The target was the FKBP-type PPIase domain of trigger factor from Rhodopseudomonas palustris.

Target sequence: GDRVTVSFKGTIDGVAFDGGTGEDIPVVIGSASFIPGFEDQLVGIAVGETRTIKVTFPANYASETLAGKPAEFETTATKLEAPQET

Starting minibinder sequence: SLAFRRIMKKYGEKAKAVFNRLRNREISAREFVREHEALEREIEEELRRRLGIEGVEVRIYFMFDKKGKPDAVIFVMPRQ

Predicted starting complex, target first:
């Protein structure tokens, strides 16, 4: 799908962090507008499916608290909009 | 520098506006990708023209505050 609407909650070492939670957020697969690895792990997700998406914040991220940290996002797809197939 | 901070602020606001247009269905997914990438290219050109910074790639990533409002984080990286 080209556009996936998700709700997610991110944690680092089991602790929620600011900026890691979103509700009904549109994600365009392949747009490279989210932390690397996040969009790729949404491929094939079904509406109502929850995945634990694992990413690592870039080392040069502005927040020193987050930079270089591995994070897990409990992500639920709430809508899929696939205008075309590749 | 002051010019660098002004560029980051200006384009951070532009990126959030484009994202909100996607969120509000005012633009398509294809239009979003096009506009988002164009902003990244504009920042690269501004850095070159105003600050003499070359050989960089710009990526704009979104984070969200606890109210669900987008925040744009702009990375300037050496081009590979």

All structures and changes in binding described here came from computation, not from measurement.

The first candidate, p.Arg30Ser, appeared inconsequential for predicted binding. Arg30, in the binder's second helix, had no stable contact with the target, and serine only grazed the target's Glu85. The position seemed to contribute little, and the starting design remained the parent sequence.

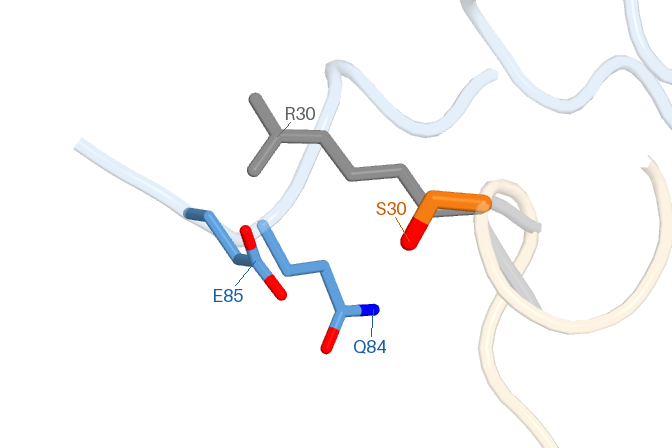
The p.Arg30Ser site, with the old side chain in gray, the new one in orange and target residues Gln84 and Glu85 in blue. Here and below, any dashes link polar atoms that lie close in one sampled model; only those that persist from model to model count as bonds in the text.

The p.Arg25Tyr mutant was predicted to bind the target more avidly than the parent sequence. Arg25, in a binder loop, had formed a salt bridge with the target's Glu81, but also lay near the like charges of target Arg3 and Lys79. Tyrosine rested against Arg3 and Glu81 and hydrogen-bonded to Lys79 and Glu81, while binder Leu22 gained packing with Arg3. A neutral ring with a hydroxyl probably suited this mixed-charge patch by relieving repulsion while still offering polar contacts. The edit was carried forward.

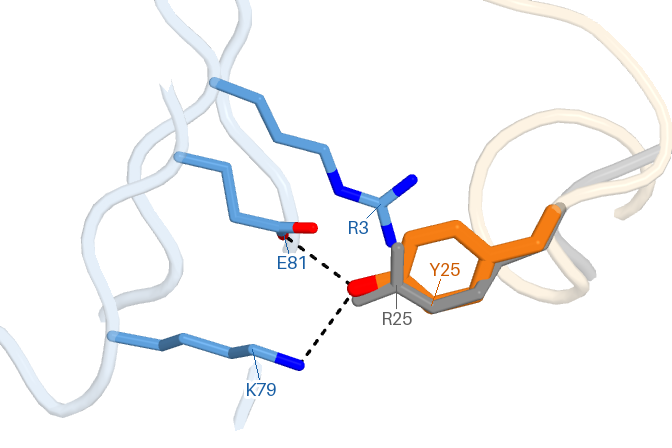
The p.Arg25Tyr edit beside target Arg3, Lys79 and Glu81.

If tested, p.Tyr25Asn was expected to come out behind the parent sequence. Asparagine hydrogen-bonded to the target's Arg3 but gave up tyrosine's packing and its bonds to target Lys79 and Glu81. A contact gained between binder Met63 and target Phe57 did not compensate. Position 25 apparently needed reach and surface area as well as neutrality, and tyrosine stayed.

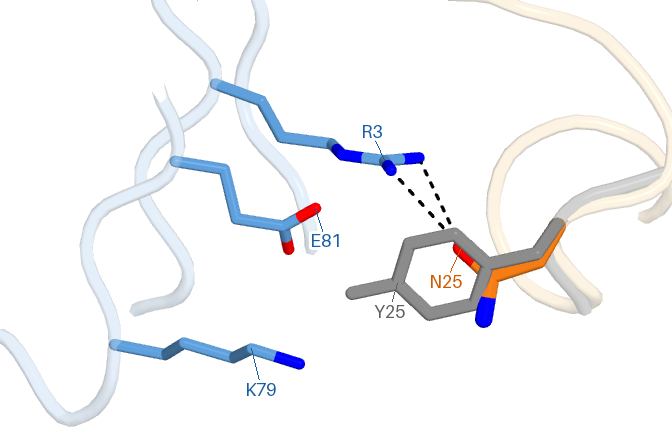
The p.Tyr25Asn edit with target Arg3, Lys79 and Glu81.

In the model, p.Ala29Ile appeared severely detrimental to binding. Ala29, in the binder's second helix, had sat against Val28 on a target strand. With isoleucine, the binder could not be placed reliably, so there were no new contacts to interpret. A branched side chain may have been too bulky for a space that fitted a methyl group. Alanine was retained.

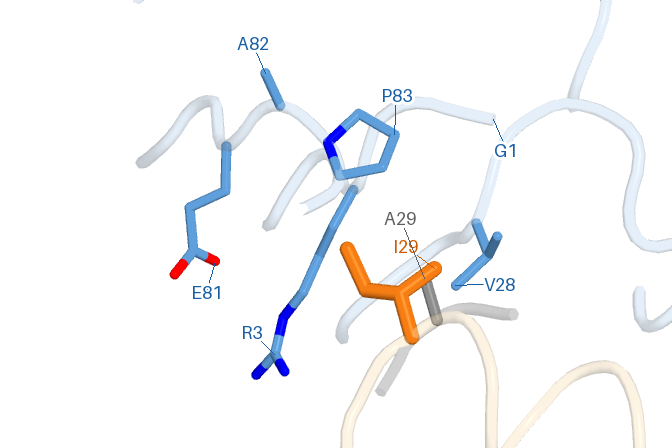
The p.Ala29Ile edit among target residues including Arg3, Val28 and Glu81.

The p.Arg23Val mutant was predicted to bind far less avidly than the parent sequence. Arg23, in the binder's first helix, had lain against the target's Pro26 and hydrogen-bonded through its backbone to target Arg3. The variant yielded no trustworthy complex and was dropped. Valine is short and branches close to the backbone, so it might have both lost the packing and unsettled the helix.

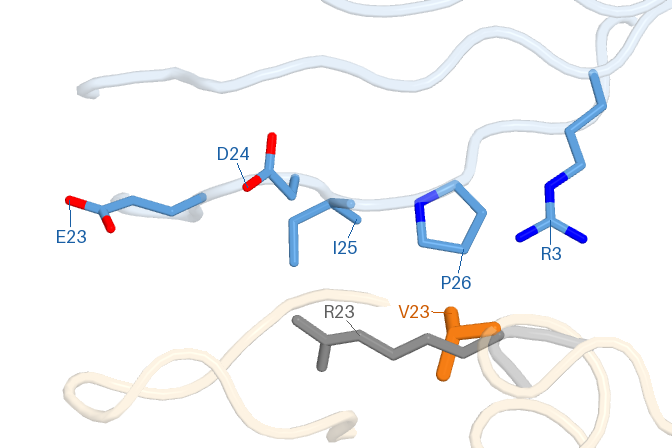
The p.Arg23Val variant overlaid on the earlier design's pose, with target Arg3 and Glu23 through Pro26.

Were p.Leu22Tyr + p.Tyr25Asp tested, it was expected to finish far behind the parent sequence. Binder Leu22 had nestled against the target's Arg3, Pro26 and Val28, while binder Tyr25 engaged the charged patch alongside. The candidate's placement was uncertain. Crowding at position 22 or an acid near target Glu81 could have been responsible, but the effects could not be separated, and neither edit was kept.

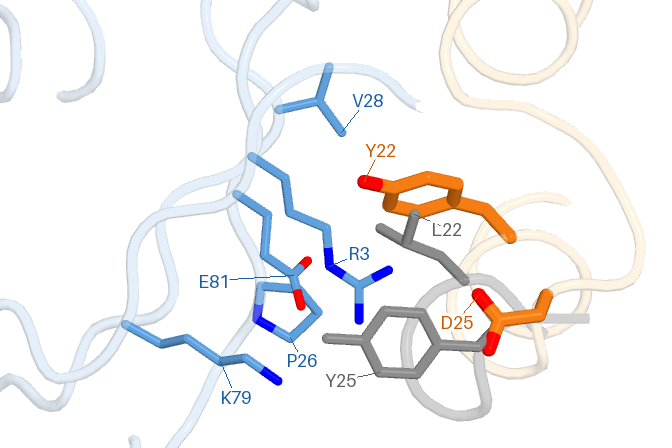
The p.Leu22Tyr + p.Tyr25Asp edits with target Arg3, Pro26, Val28, Lys79 and Glu81.

The pair p.Phe75Tyr + p.Met77His appeared detrimental to computed binding. On the binder's second strand, Phe75 had leaned on the target's Tyr61. Tyrosine kept that contact, added packing with target Asn60 and hydrogen-bonded to the target backbone from Asn60 to Ala62. Meanwhile, histidine lost Met77's faint contact with Asn60, and binder Phe32 parted from target Ser31. Extra hydrogen bonds thus did not guarantee a better candidate, although neither edit could be blamed alone. Both were set aside.

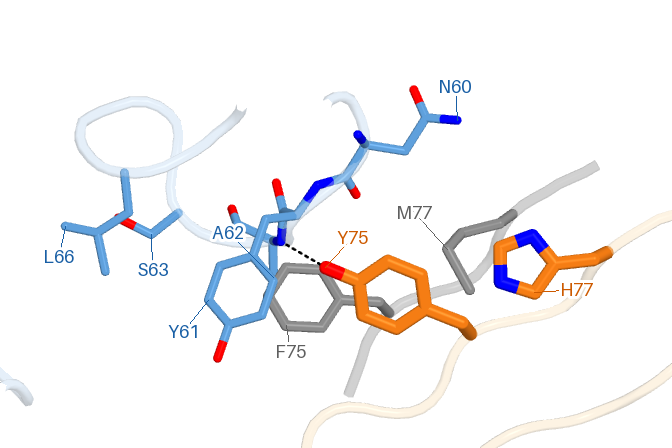
The p.Phe75Tyr + p.Met77His edits near target Asn60, Tyr61 and Ala62.

The p.Phe19Ser + p.Phe62Tyr mutant was predicted to bind much less avidly than the parent sequence. Binder Phe19 had covered the target's Pro26, and binder Phe62 had met target Ser33 through packing and a backbone-to-backbone hydrogen bond. No dependable arrangement emerged for this candidate, which was discarded. Aromatic rings pair well with proline, making the loss of Phe19 a plausible cause, but the added hydroxyl at position 62 could also have mattered.

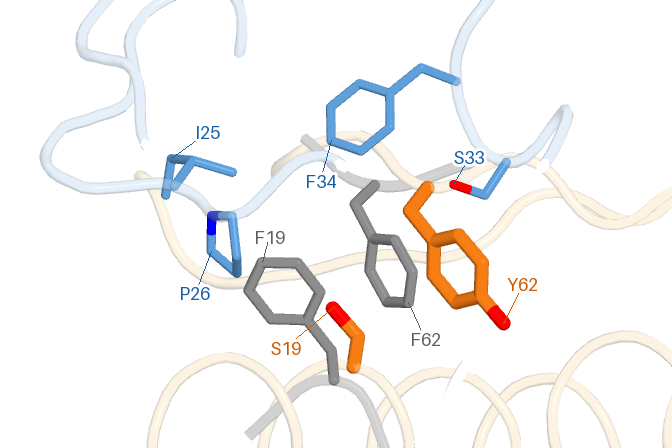
The p.Phe19Ser + p.Phe62Tyr edits with target Ile25, Pro26, Ser33 and Phe34.

In a test, p.Leu22Tyr + p.Tyr61Met was expected to trail the parent sequence by a wide margin. Tyr61, on the binder's first strand, had lain across the target loop residues Ser33, Phe34 and Pro36, and binder Leu22 against target Arg3, Pro26 and Val28. The new complex was too uncertain to read. Both candidates carrying Tyr22 had now fared badly, but each contained another edit, and here the loss of the ring at position 61 was also a possible cause. The parent sequence stood.

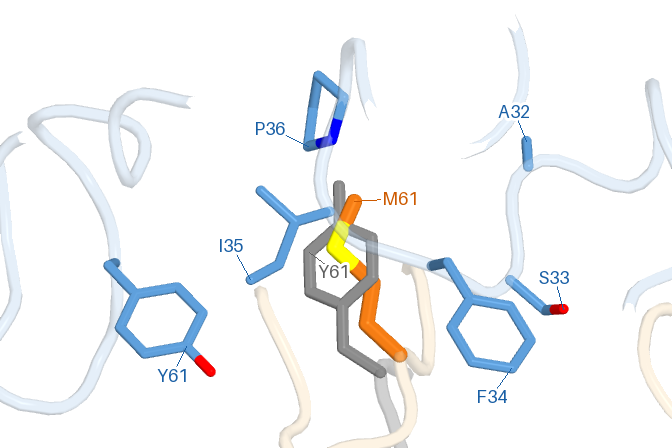
The p.Tyr61Met edit with target Ala32 through Pro36 and the target's own Tyr61.

The edit p.His36Phe appeared detrimental to predicted binding. At this position in the binder's second helix, histidine and phenylalanine both touched the target's Ser33, so the contacts did not explain the difference. A polar ring may simply have been a better neighbour for serine. Histidine stayed.

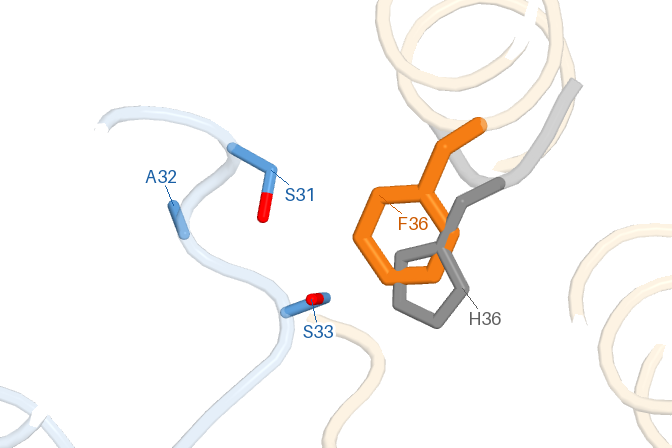
The p.His36Phe edit next to target Ser31, Ala32 and Ser33.

The p.Tyr61Glu mutant was computed to bind far less avidly than the parent sequence. The binder's tyrosine had covered target Ser33, Phe34 and Pro36, whereas glutamate left the binder without a credible position. This largely nonpolar patch probably favored a broad ring and offered little to offset the cost of burying a charge, a reading also compatible with the methionine candidate. The edit was rejected.

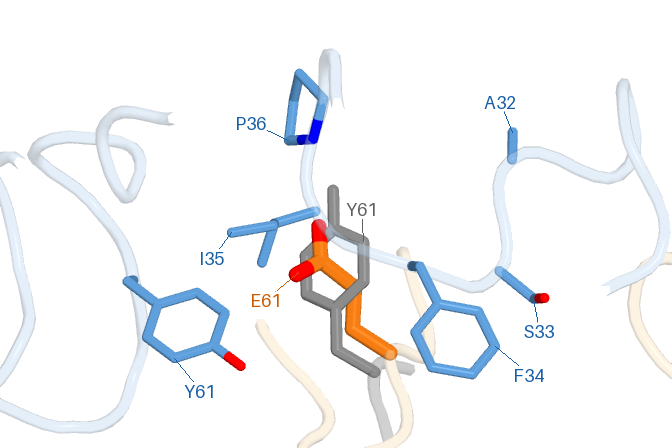
The p.Tyr61Glu edit with target residues including Ser33, Phe34 and Pro36.

If tested, p.Phe75Asn was expected to come out far ahead of the parent sequence. Asparagine preserved phenylalanine's contact with the target's Tyr61 and added hydrogen bonds to the backbone of target Asn60 and Ala62, as well as to the Asn60 side chain. Tyrosine at this position had also bonded to that backbone, so the advantage may have lain in how a compact amide fitted the loop, though the accompanying p.Met77His clouded that comparison. Asn75 joined Tyr25 in the parent sequence.

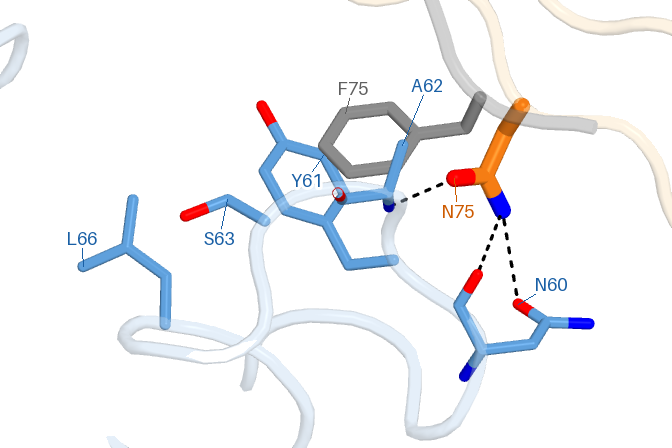
The p.Phe75Asn edit beside target Asn60, Tyr61, Ala62, Ser63 and Leu66.

Together, p.Lys69Arg + p.Asp71Glu appeared beneficial to modelled binding. Both edits lay on the binder's second strand and conserved charge, and neither position made a lasting contact with the target before or after. The contacts therefore offered no explanation, and neither edit could take individual credit. Both were carried forward.

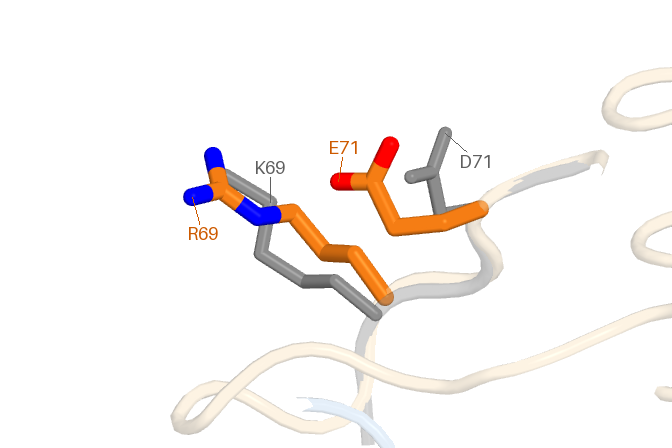
The p.Lys69Arg + p.Asp71Glu edits, with no target residue near enough to be drawn.

The p.Val33Leu mutant was predicted to bind less avidly than the parent sequence. Val33, in the binder's second helix, had touched the target's Ser31, and leucine reached target Val28 as well. However, binder Tyr25 lost a hydrogen bond that it had by then formed with target Arg3. The longer side chain may have nudged the binder enough to disturb that contact, and valine was kept.

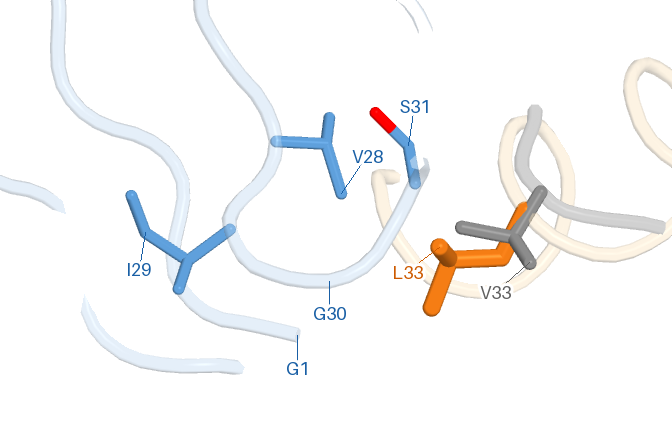
The p.Val33Leu edit with target Gly1 and Val28 through Ser31.

Put to a test, p.Leu22Phe + p.Ile60Tyr was expected to fall behind the parent sequence. Phenylalanine kept leucine's backbone bond to target Arg3 and its packing with Pro26 and Val28, and also pressed against target Arg3 and Val27. Binder position 60 only brushed target Ala32 and Ser33 with either side chain. Other contacts shifted: binder Arg23, Val33 and Tyr61 gained some, but binder Phe32 and Val33 left target Ser31, and Tyr25 again lost its bond to Arg3. The larger ring might have displaced the helices, although its effect was not isolated. Neither edit was adopted.

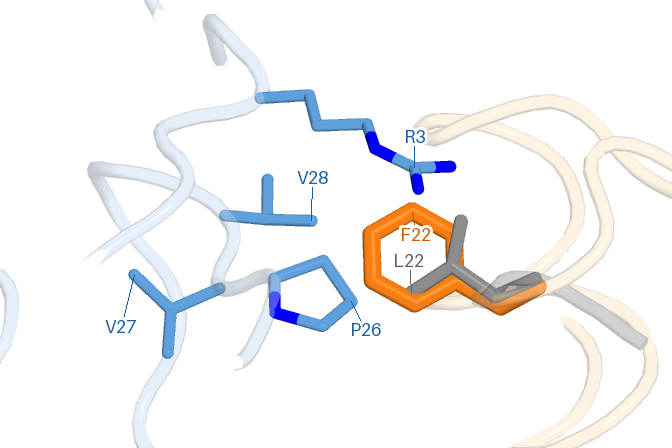
The p.Leu22Phe edit with target Arg3, Pro26, Val27 and Val28.

The edit p.Leu22Gly appeared detrimental to predicted binding. Glycine retained the backbone hydrogen bond to the target's Arg3 but had no side chain to cover target Pro26 and Val28. Binder Arg23 gained hydrogen bonds to target Arg3 and the backbone of Asp24, while binder Tyr25 lost its bond to Arg3. Alongside the aromatic candidates, this suggested that position 22 suited a medium-sized nonpolar residue, and glycine may also have loosened the helix. Leucine remained.

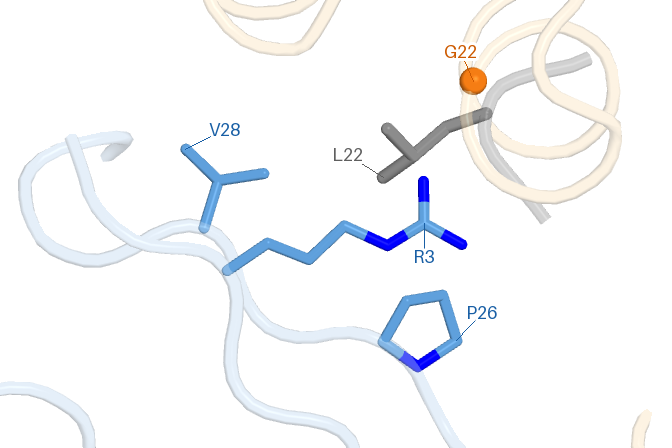
The p.Leu22Gly edit with target Arg3, Pro26 and Val28.

The best design overall carried p.Arg25Tyr + p.Lys69Arg + p.Asp71Glu + p.Phe75Asn. It was predicted to bind far better than the starting design, and its interface was modelled with confidence.

Final sequence: SLAFRRIMKKYGEKAKAVFNRLRNYEISAREFVREHEALEREIEEELRRRLGIEGVEVRIYFMFDKKGRPEAVINVMPRQ

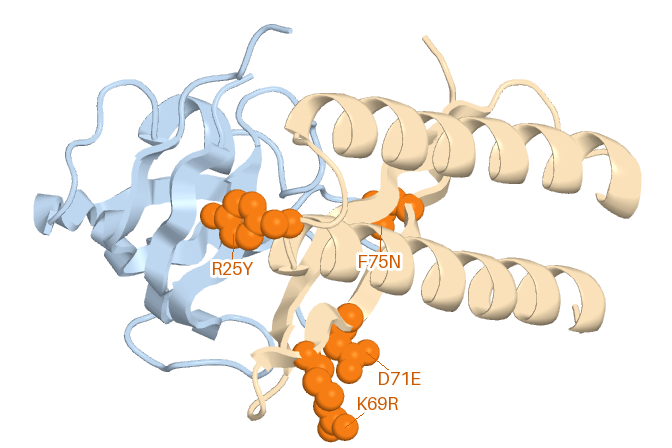
The whole final complex, with the target in pale blue, the binder in pale orange and the side chains that differ from the start as orange spheres.

Along the target's strands, the predictions favored a close fit over Pro26 and Val28, supplied by binder Phe19, Leu22, Arg23 and a small Ala29. Beside these, they favored a long, neutral, hydrogen-bonding Tyr25 against target Arg3, Lys79 and Glu81. Binder Phe32, Val33 and His36 covered the loop around target Ser31 and Ser33.

On the binder's strands, the predictions favored an aromatic Tyr61 against target Phe34, Ile35 and Pro36, and a compact, polar Asn75 against the target loop from Asn60 to Ala62, flanked by binder Val73 and Met77. Binder Phe62 and Phe64 made backbone hydrogen bonds with target Ser33 and Gly19, respectively. Binder Met63 and Phe64 also covered nonpolar target residues including Phe8, Phe17 and Ile25, though neither was varied. Binder Arg69 and Glu71 were favored as a pair, for no evident reason.

The predictions argued against extra bulk at binder positions 29 and 33, glycine at 22, valine at 23, arginine or a short side chain at 25, phenylalanine at 36 and an acid at 61. Aromatic rings at 22 also looked unfavorable, but were only ever tried alongside other edits.